# Side-chain swaps in a nanobody against a DeoR/GlpR regulator

Our target is a bacterial DeoR/GlpR transcriptional regulator.

Here is its sequence: MVALLALLNDRGQLPLSFLATELNASEATIRRDVAVLASQGLLDRTHGGARPAKGRHELPERLRGSRNPDAKTRIAIAAARMIPEGKHAIGLTGGTTAASVLRALAHRDDLTIITNSLTIGMEAAAQGQARVLIAGGVLRSNSLELVGSLAEATLRLVNVGTAIVGADGISSVGGLTTHDDIEARTNHTMIERAQRVICVADSSKIGHVTLSKMGDLSEIDVLITDAGAPADEIARIREAGVEVHVLPTVPEGP

And here is the starting nanobody, numbered sequentially rather than by an antibody scheme: EVQLLESGGGEVQPGGSLRLSCAASGFTFSRYLMSWYRQAPGKQREWVSVIWPGGSTEYAESVKGRFTISRDNAKNTLYLQMSSLRAEDTAVYYCTSVDFSDPNSPDLEDYWGQGTLVTVKP

A model of the two together, with the target as the first chain:
């Protein structure tokens, strides 16, 4: 399924016979995979083929409702607990899970927040506890991230103690991926400048590949996710050297 | 010792309103994330809403626009204002908090109240 989406996103509309040949799979297998992906809105079916979902390549940030809001909350708390006591510089990329990490750190007055996210920068400023450095650049309206060569230049001038990174997909095959190549490049600059990289991603992102590679698994120290993630994919990510924390999706009561 | 005590449940007609309260003790309330969960008979517990220490709120899609979570840090009390109640809102409602008092452990511990029953009668 991952390679099918990557091929469509790279090449556009393709026949099922081409997809079957390129992916070394039967047409029946490809037809089944296309049906599943179409039902999820990740591609459109065509007569005898498939194409990338028209007008649905990436939803605007304001329309990306949380699919796992409790999981994101718990993931954020776990990530926040890994931030060392004392003065520390924390890089935050965009995303709702990374924004929740900021909320979990609201009590800390010893942090410097480094971000290319407009929404995170605004929320951190409103909290008033931490010093905030915003890497300026071109605003991507879909993600509300500041991206491009100006943002990258700013990030190259700083040292990040811990980077908290979100992704639109994380997998053993694709590494960290996101919807846009300029966003991927800007966020990768944050990763390069960090001494420690913690990826925060709810289970809906595990095993998924989106358009643009943001980084390899070898660049990630820790992944925090929830128990909805496919166990075999989690095992493969661990085999790549990533420390993976899998949190329960529904807490046990009294 | 952490204690969470829910109150305010009861019977209500469809379209009615209730306000649930949760009195909290045994921790620094203003620093803690607070949540509501509910469990309908024969179903798994489901998340309803969360309020962060800084005041940010999030809601399950099924209750968005009808329920409002709030907190009063001076009274150590969490609230859930429920309006436009429907039969599917019938459940035991639980007040919860996530304990992150041990900064050196990735493990999360949850505190739960005993619950308060909300019944929406057709």
């Amino acid at each position: 399924m991952v390679a099918l989406l990557a091929l469509l996103n790279d090449r556009g509309q393709l026949p099922l016979s081409f997809l079957a040949t390129e992916l070394n799979a039967s047409e029946a297998t490809i037809r089944r995979d296309v049906a599943v992906l179409a039902s999820q809105g990740l591609l459109d079916r065509t007569h005898g083929g498939a194409r990338p979902a028209k007008g649905r390549h990436e939803l605007p940030e304001r329309l990306r409702g949380s699919r796992n809001p409790d999981a994101k909350t718990r993931i954020a708390i776990a990530a926040a607990r890994m931030i060392p006591e004392g003065k520390h510089a924390i890089g935050l990329t965009g995303g709702t899970t990374a924004a929740s990490v900021l909320r979990a750190l609201a009590h800390r007055d010893d942090l410097t927040i480094i971000t290319n996210s407009l929404t995170i920068g605004m929320e951190a400023a409103a909290q008033g506890q931490a010093r905030v450095l915003i890497a300026g650049g071109v605003l991507r309206s879909n993600s509300l991230e500041l991206v491009g060569s100006l943002a990258e230049a700013t990030l190259r001038l700083v040292n990040v103690g811990t980077a908290i990174v979100g992704a639109d997909g994380i997998s053993s095959v694709g590494g960290l991926t996101t919807h846009d190549d300029i966003e991927a490049r800007t966020n990768h600059t944050m990763i390069e400048r960090a001494q420690r990289v913690i990826c925060v991603a709810d289970s809906s992102k595990i095993g998924h590949v989106t358009l643009s590679k943001m980084g390899d698994l070898s660049e990630i120290d820790v992944l925090i996710t929830d128990a909805g993630a496919p166990a075999d994919e989690i095992a493969r990510i661990r085999e790549a050297g990533v420390e993976v924390h899998v949190l329960p999706t529904v807490p046990e009561g009294p | 010792e952490v204690q969470l005590l829910e109150s305010g449940g009861g019977e209500v007609q469809p379209g009615g309103s209730l306000r649930l309260s949760c009195a909290a003790s045994g921790f620094t309330f203003s620093r803690y994330l607070m949540s509501w969960y509910r469990q309908a008979p024969g179903k798994q517990r489901e998340w309803v809403s969360v309020i962060w220490p800084g005041g940010s709120t999030e809601y399950a899609e099924s209750v968005k626009g009808r329920f409002t979570i709030s907190r009063d840090n001076a009274k150590n009390t969490l609230y859930l204002q429920m309006s436009s109640l429907r039969a599917e809102d019938t459940a035991v409602y639980y007040c919860t908090s996530v304990d992150f008092s041990d900064p050196n452990s990735p493990d999360l511990e949850d505190y739960w109240g005993q619950g308060t029953l909300v019944t929406v009668k057709p």

Every structure and binding outcome we discuss is computed, not measured.

## Round 1

We begin with Glu58Gln+Asp110Phe, and predicted affinity hardly moves. In the nanobody's CDR2, Glu58 forms a salt bridge with target Arg103, which glutamine only grazes. In CDR3, Asp110 pairs with target Arg74, whereas phenylalanine rests against that arginine and target Pro251. Binder Leu33 also loses touch with target Thr73. New packing may offset the lost charge pairs, or those pairs may matter little. The starting design remains the running best.

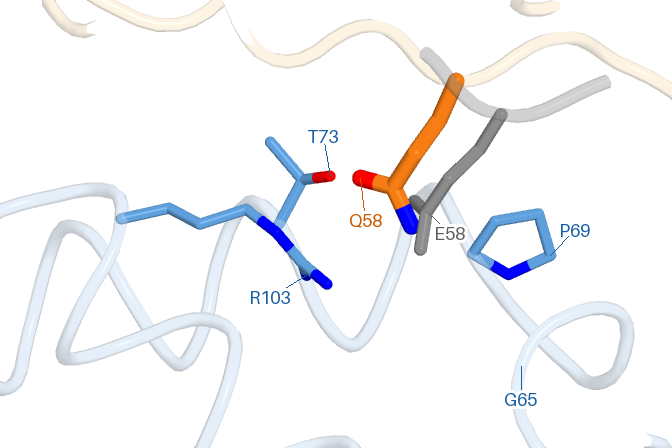
Glu58Gln beside target Pro69, Thr73 and Arg103, with the old side chain gray, the new one orange and target residues blue. Dashes in these pictures mark polar contacts in a single prediction; some don't hold up in repeat predictions, and the text doesn't count them.

## Round 2

Next comes Trp52Asp, which is predicted to diminish binding sharply. Look at what this CDR2 tryptophan covers: Thr73, Ser100, Arg103 and Ala104, all in target helices. With aspartate, the model finds no reliable placement for the nanobody. You might expect an acid to suit the nearby arginine, but a charge apparently cannot replace the broad ring. We keep tryptophan.

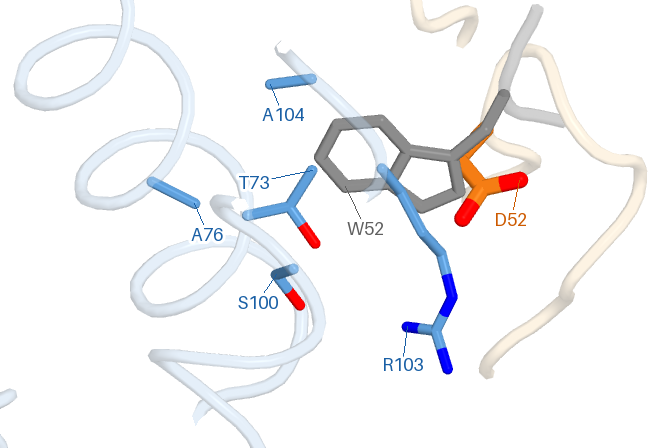
Trp52Asp among target Thr73, Ser100, Arg103 and Ala104.

## Round 3

Ser105Glu comes out level by the score. This CDR3 serine hydrogen-bonds to target Arg81 through its backbone. Glutamate preserves the bond and adds some packing against the same arginine. Since the main chain makes the bond, the side chain plausibly has some freedom. The swap is not carried forward.

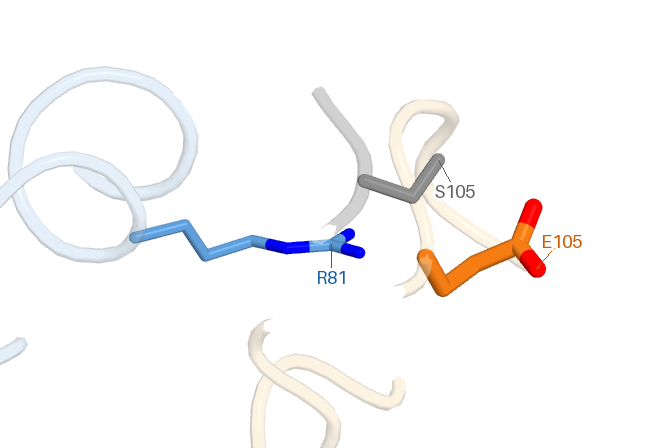
Ser105Glu next to target Arg81.

## Round 4

With Ser56Phe+Val98Asp, predicted affinity falls. In the running best, Ser56 of CDR2 lies against target Arg103, and Val98 of CDR3 against target Ile77. The variant has no dependable pose, so we cannot read its contacts. Putting a carboxylate beside a greasy isoleucine is a likely cost, but the bulky phenylalanine could also be responsible. We drop both swaps.

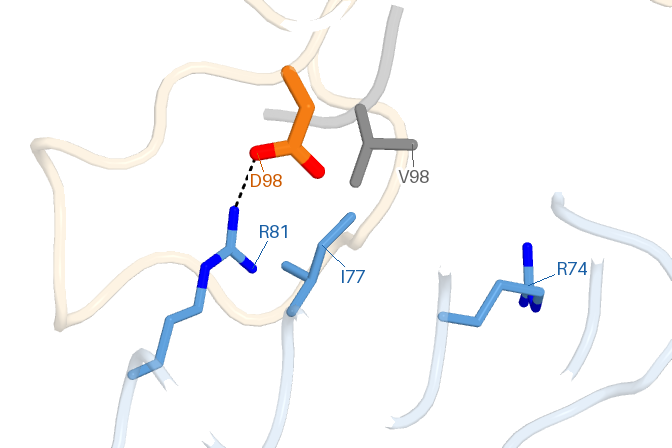
Val98Asp with target Arg74, Ile77 and Arg81.

## Round 5

Now take Pro103Trp+Asp107Trp, both in CDR3. This variant is far inferior by the score. Beforehand, binder Pro103 just brushes target Arg81 and Glu85, while the backbone of binder Asp107 hydrogen-bonds to Arg81. Afterward, the complex is too uncertain to interpret. Two large rings, together with the loss of a rigid proline, may disturb the loop's shape, and we keep neither.

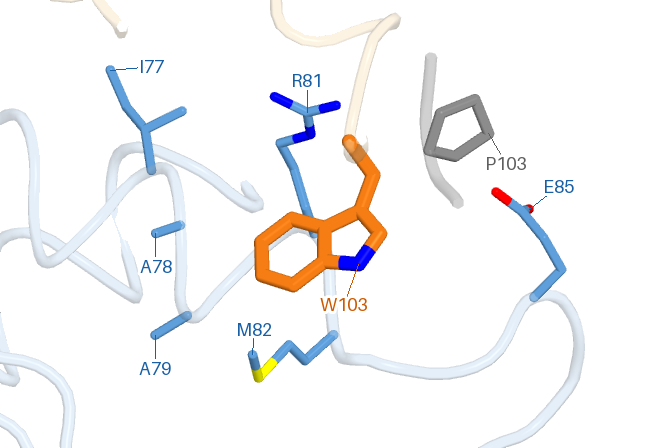
Pro103Trp, with the variant laid onto the earlier design's pose, near target Arg81, Met82 and Glu85.

## Round 6

Ser105Asp leaves predicted binding essentially unchanged. Aspartate retains the backbone hydrogen bond to target Arg81, just as glutamate does. So three side chains give us the same bond and much the same result, and adding an acid near an arginine brings no automatic reward. Serine stays.

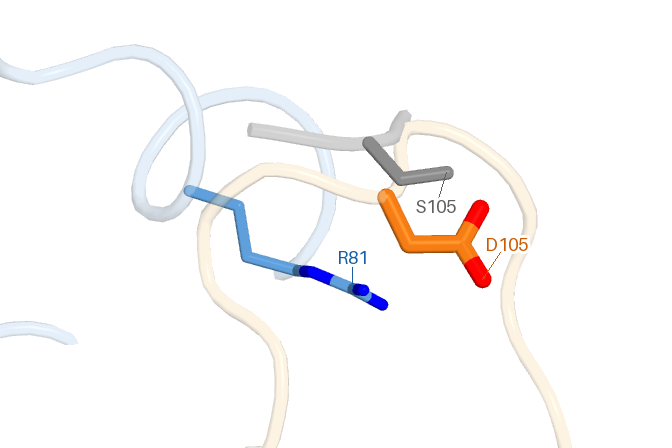
Ser105Asp next to target Arg81.

## Round 7

What about Phe100Glu? Predicted affinity holds about steady. The CDR3 phenylalanine leans on target Ile77, which glutamate scarcely reaches, and the contact between binder Leu33 and target Thr73 disappears. That so large a chemical change is tolerated suggests the ring contributes little in this pose. We continue from the starting design.

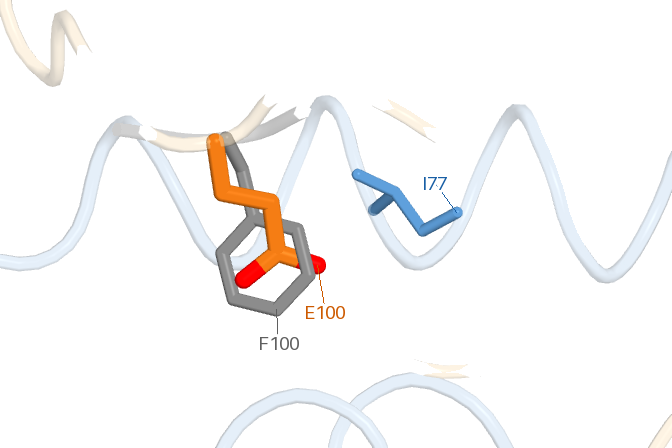
Phe100Glu by target Ile77, with the old binder laid onto the new pose.

## Round 8

With Trp52Gln, predicted affinity falls steeply. We give up the tryptophan's contacts with target Thr73, Ser100, Arg103 and Ala104, and get no trustworthy pose in return. Glutamine is neutral, so negative charge alone cannot account for both this result and round 2. The missing aromatic surface is the likelier cause, and tryptophan stays.

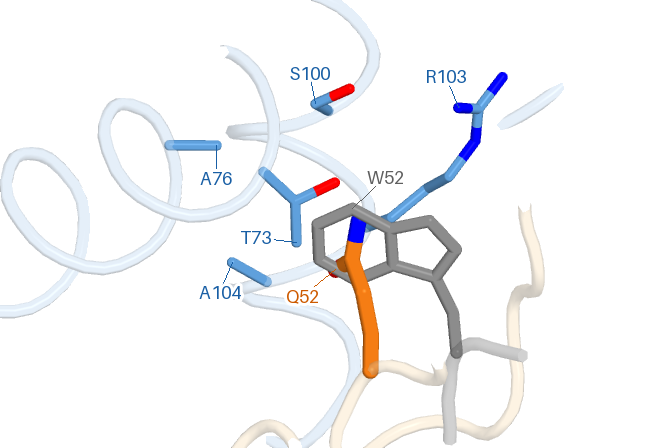
Trp52Gln among target Thr73, Ser100, Arg103 and Ala104.

## Round 9

We move to CDR1 for Leu33Tyr, which roughly ties with the running best by the score. Leucine touches target Thr73, and the longer tyrosine reaches Ile77 as well. Meanwhile, binder Val98 leaves target Ile77, and binder Leu108 no longer rests on target Arg81. Contacts seem to be redistributed with no net gain, and we retain leucine.

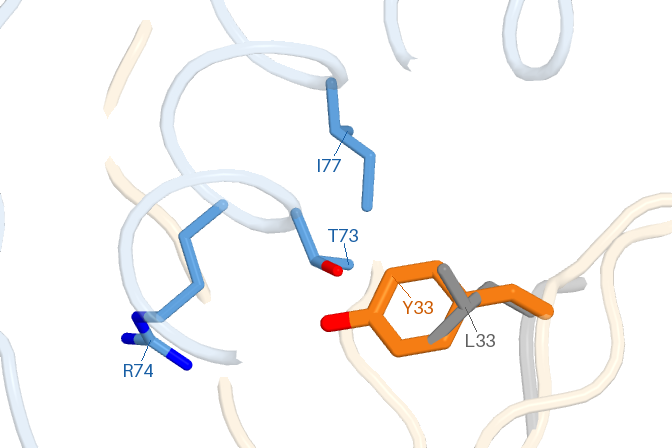
Leu33Tyr near target Thr73, Arg74 and Ile77, with the old binder laid onto the new pose.

## Round 10

Phe100Pro is predicted to boost binding. Proline keeps the contact with target Ile77 and adds target Ala104. Around it, binder Trp52 now reaches Ile77, while binder Leu33, Val98 and Leu108 lose their packing on target Thr73, Ile77 and Arg81, respectively.

Remember that glutamate does about as well as phenylalanine here. What sets proline apart from both is its constrained backbone, which may hold CDR3 in a shape that suits this surface. This variant becomes the running best.

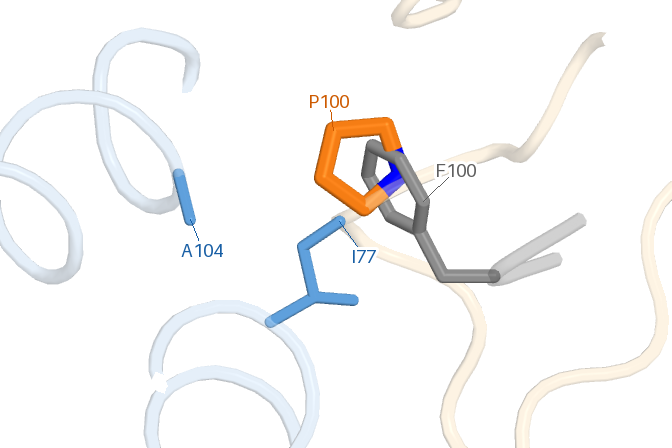
Phe100Pro with target Ile77 and Ala104, the old binder laid onto the new pose.

## Round 11

On that background we try Trp52Ser, and it is greatly inferior by the score. The tryptophan now spans target Thr73, Ile77, Ser100, Arg103 and Ala104. With serine, no convincing complex emerges. Like aspartate and glutamine, this smaller polar residue presumably leaves the patch uncovered. We set it aside.

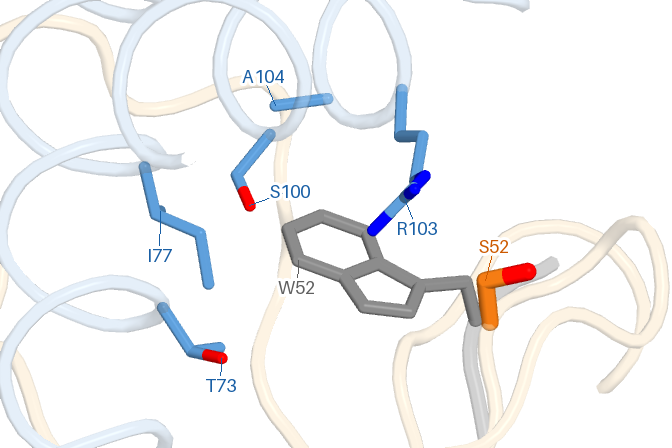
Trp52Ser, with the variant laid onto the earlier design's pose, among target Thr73, Ile77, Ser100, Arg103 and Ala104.

## Round 12

Pro100Phe+Ser101Pro makes no appreciable difference to predicted affinity. The pose does shift, however. Where binder Pro100 touches target Ile77 and Ala104, phenylalanine meets Arg74, Ile77, Ala78, Arg81 and Leu247, and its backbone bonds to Arg81. Binder Ser101 lies against target His107, but its replacement only skims Arg81. Among other changes, binder Ser56 gains a hydrogen bond to target Glu123, and binder Trp52 and Leu108 leave Ile77.

Undoing round 10 should cost something, so perhaps a proline at either position helps organize the loop. The running best keeps Pro100 and Ser101.

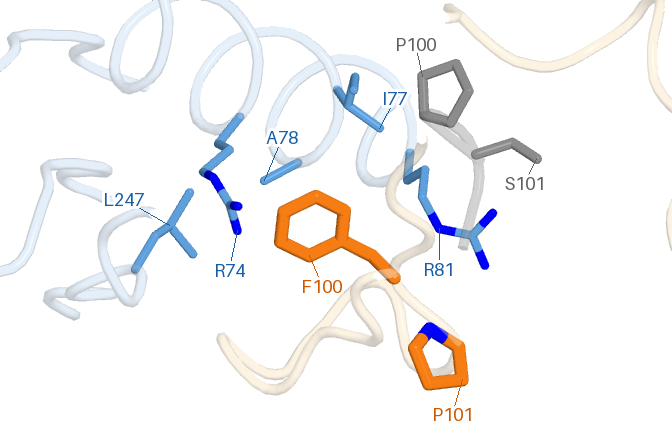
Pro100Phe+Ser101Pro near target Arg74, Ile77, Ala78, Arg81 and Leu247, with the old binder laid onto the new pose.

## Round 13

Here is a charge reversal, Asp102Lys, and predicted affinity rises. The aspartate's backbone hydrogen bond to target Arg81 gives way to lysine packing against that residue. Further along CDR3, binder Asn104 and Ser105 both gain main-chain hydrogen bonds to the backbone of Arg81. Simple charge pairing would favor aspartate, so I read this as the loop settling differently. Lys102 joins Pro100 in the running best.

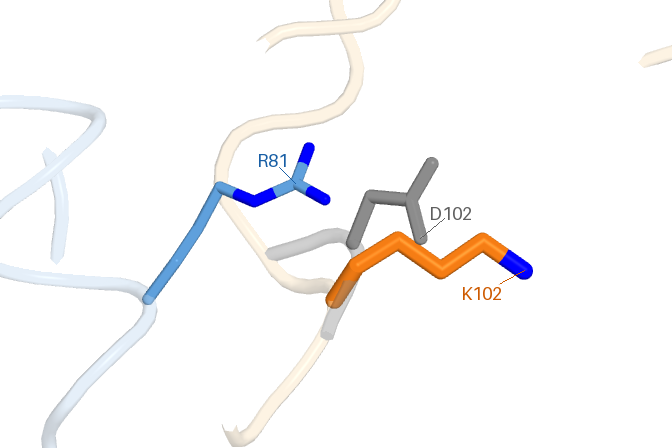
Asp102Lys next to target Arg81.

## Round 14

Now consider Trp52Phe+Lys102Gly, which is far superior by the score. Phenylalanine holds on to target Thr73, Arg103 and Ala104 while releasing Ile77 and Ser100. Glycine trades the lysine's packing for a backbone hydrogen bond to target Arg81. Elsewhere, binder Arg31 reaches target His107, binder Val50 reaches Thr73, and framework Tyr37 moves its hydrogen bond from target Asp70 to Arg74. Framework Arg45 loses its contacts with target Val250 and Pro254.

Unlike the polar replacements at position 52, phenylalanine preserves an aromatic face, and glycine may let CDR3 turn more easily. The swaps arrive together, so we cannot credit either alone. Both enter the running best.

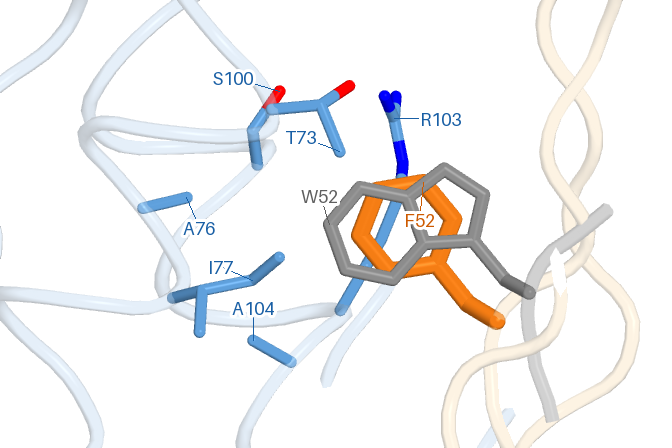
Trp52Phe among target Thr73, Ile77, Ser100, Arg103 and Ala104.

## Round 15

With Asn104Asp+Asp110Thr, predicted binding stays about where it is. Binder Asn104 touches target Ala78 and Arg81 and hydrogen-bonds to the Ala78 backbone. Aspartate instead makes a main-chain bond with Arg81 and a salt bridge with target Arg196. Binder Asp110, by now paired with Arg81, becomes a threonine with no lasting contact, and among other adjustments binder Gly102 loses its bond to Arg81. One salt bridge may simply compensate for the other. We adopt neither swap.

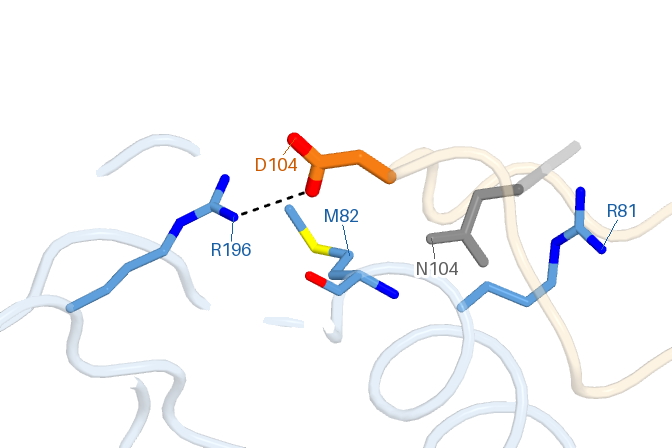
Asn104Asp near target Arg81, Met82 and Arg196, with the old binder laid onto the new pose.

## What this target wants from a binder

The best design overall comes from round 14. It carries Trp52Phe+Phe100Pro+Asp102Gly, and its predicted affinity is far above that of the start, with a confidently modelled interface.

Here is its sequence: EVQLLESGGGEVQPGGSLRLSCAASGFTFSRYLMSWYRQAPGKQREWVSVIFPGGSTEYAESVKGRFTISRDNAKNTLYLQMSSLRAEDTAVYYCTSVDPSGPNSPDLEDYWGQGTLVTVKP

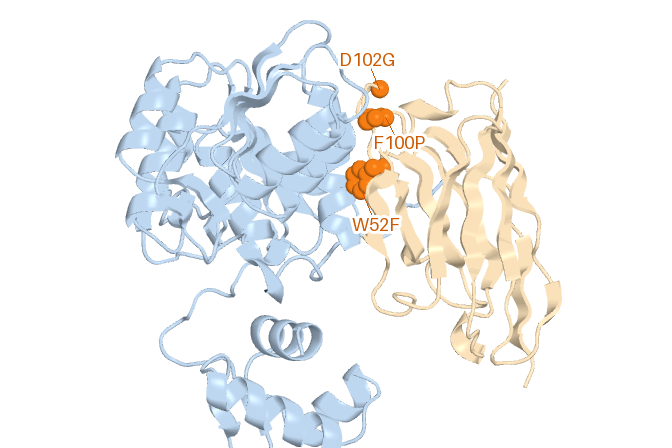
The whole final complex, with the target pale blue, the binder pale orange and the side chains that differ from the start as orange spheres.

So what do the predictions favor? First, an aromatic side chain at binder position 52, lying over target Thr73, Arg103 and Ala104. Phenylalanine is large enough, at least in the company of Gly102.

Second, they favor a CDR3 that presents its backbone to target Arg81, as binder residues 99, 100, 102, 103 and 108 do in the best design. Proline is preferred at 100. At 102, lysine outperforms aspartate, and glycine belongs to the best combination.

Third, the favored model covers target Ile77 with nonpolar side chains, from binder Leu33, Val98 and Leu108. Around that patch, binder Glu58, Glu109 and Asp110 pair with target Arg103, Arg74 and Arg81, respectively, although no round shows any one salt bridge to be essential. The nanobody's framework also takes part, with Trp47 on target Pro69 and Asp70, and Trp112 on the target's C-terminal tail.

The predictions give little reason to add an acid at binder position 105. They argue for caution with Ser56Phe+Val98Asp and Pro103Trp+Asp107Trp, each tested only as a pair. Most consistently, they argue against replacing the ring at position 52 with a smaller polar or charged side chain.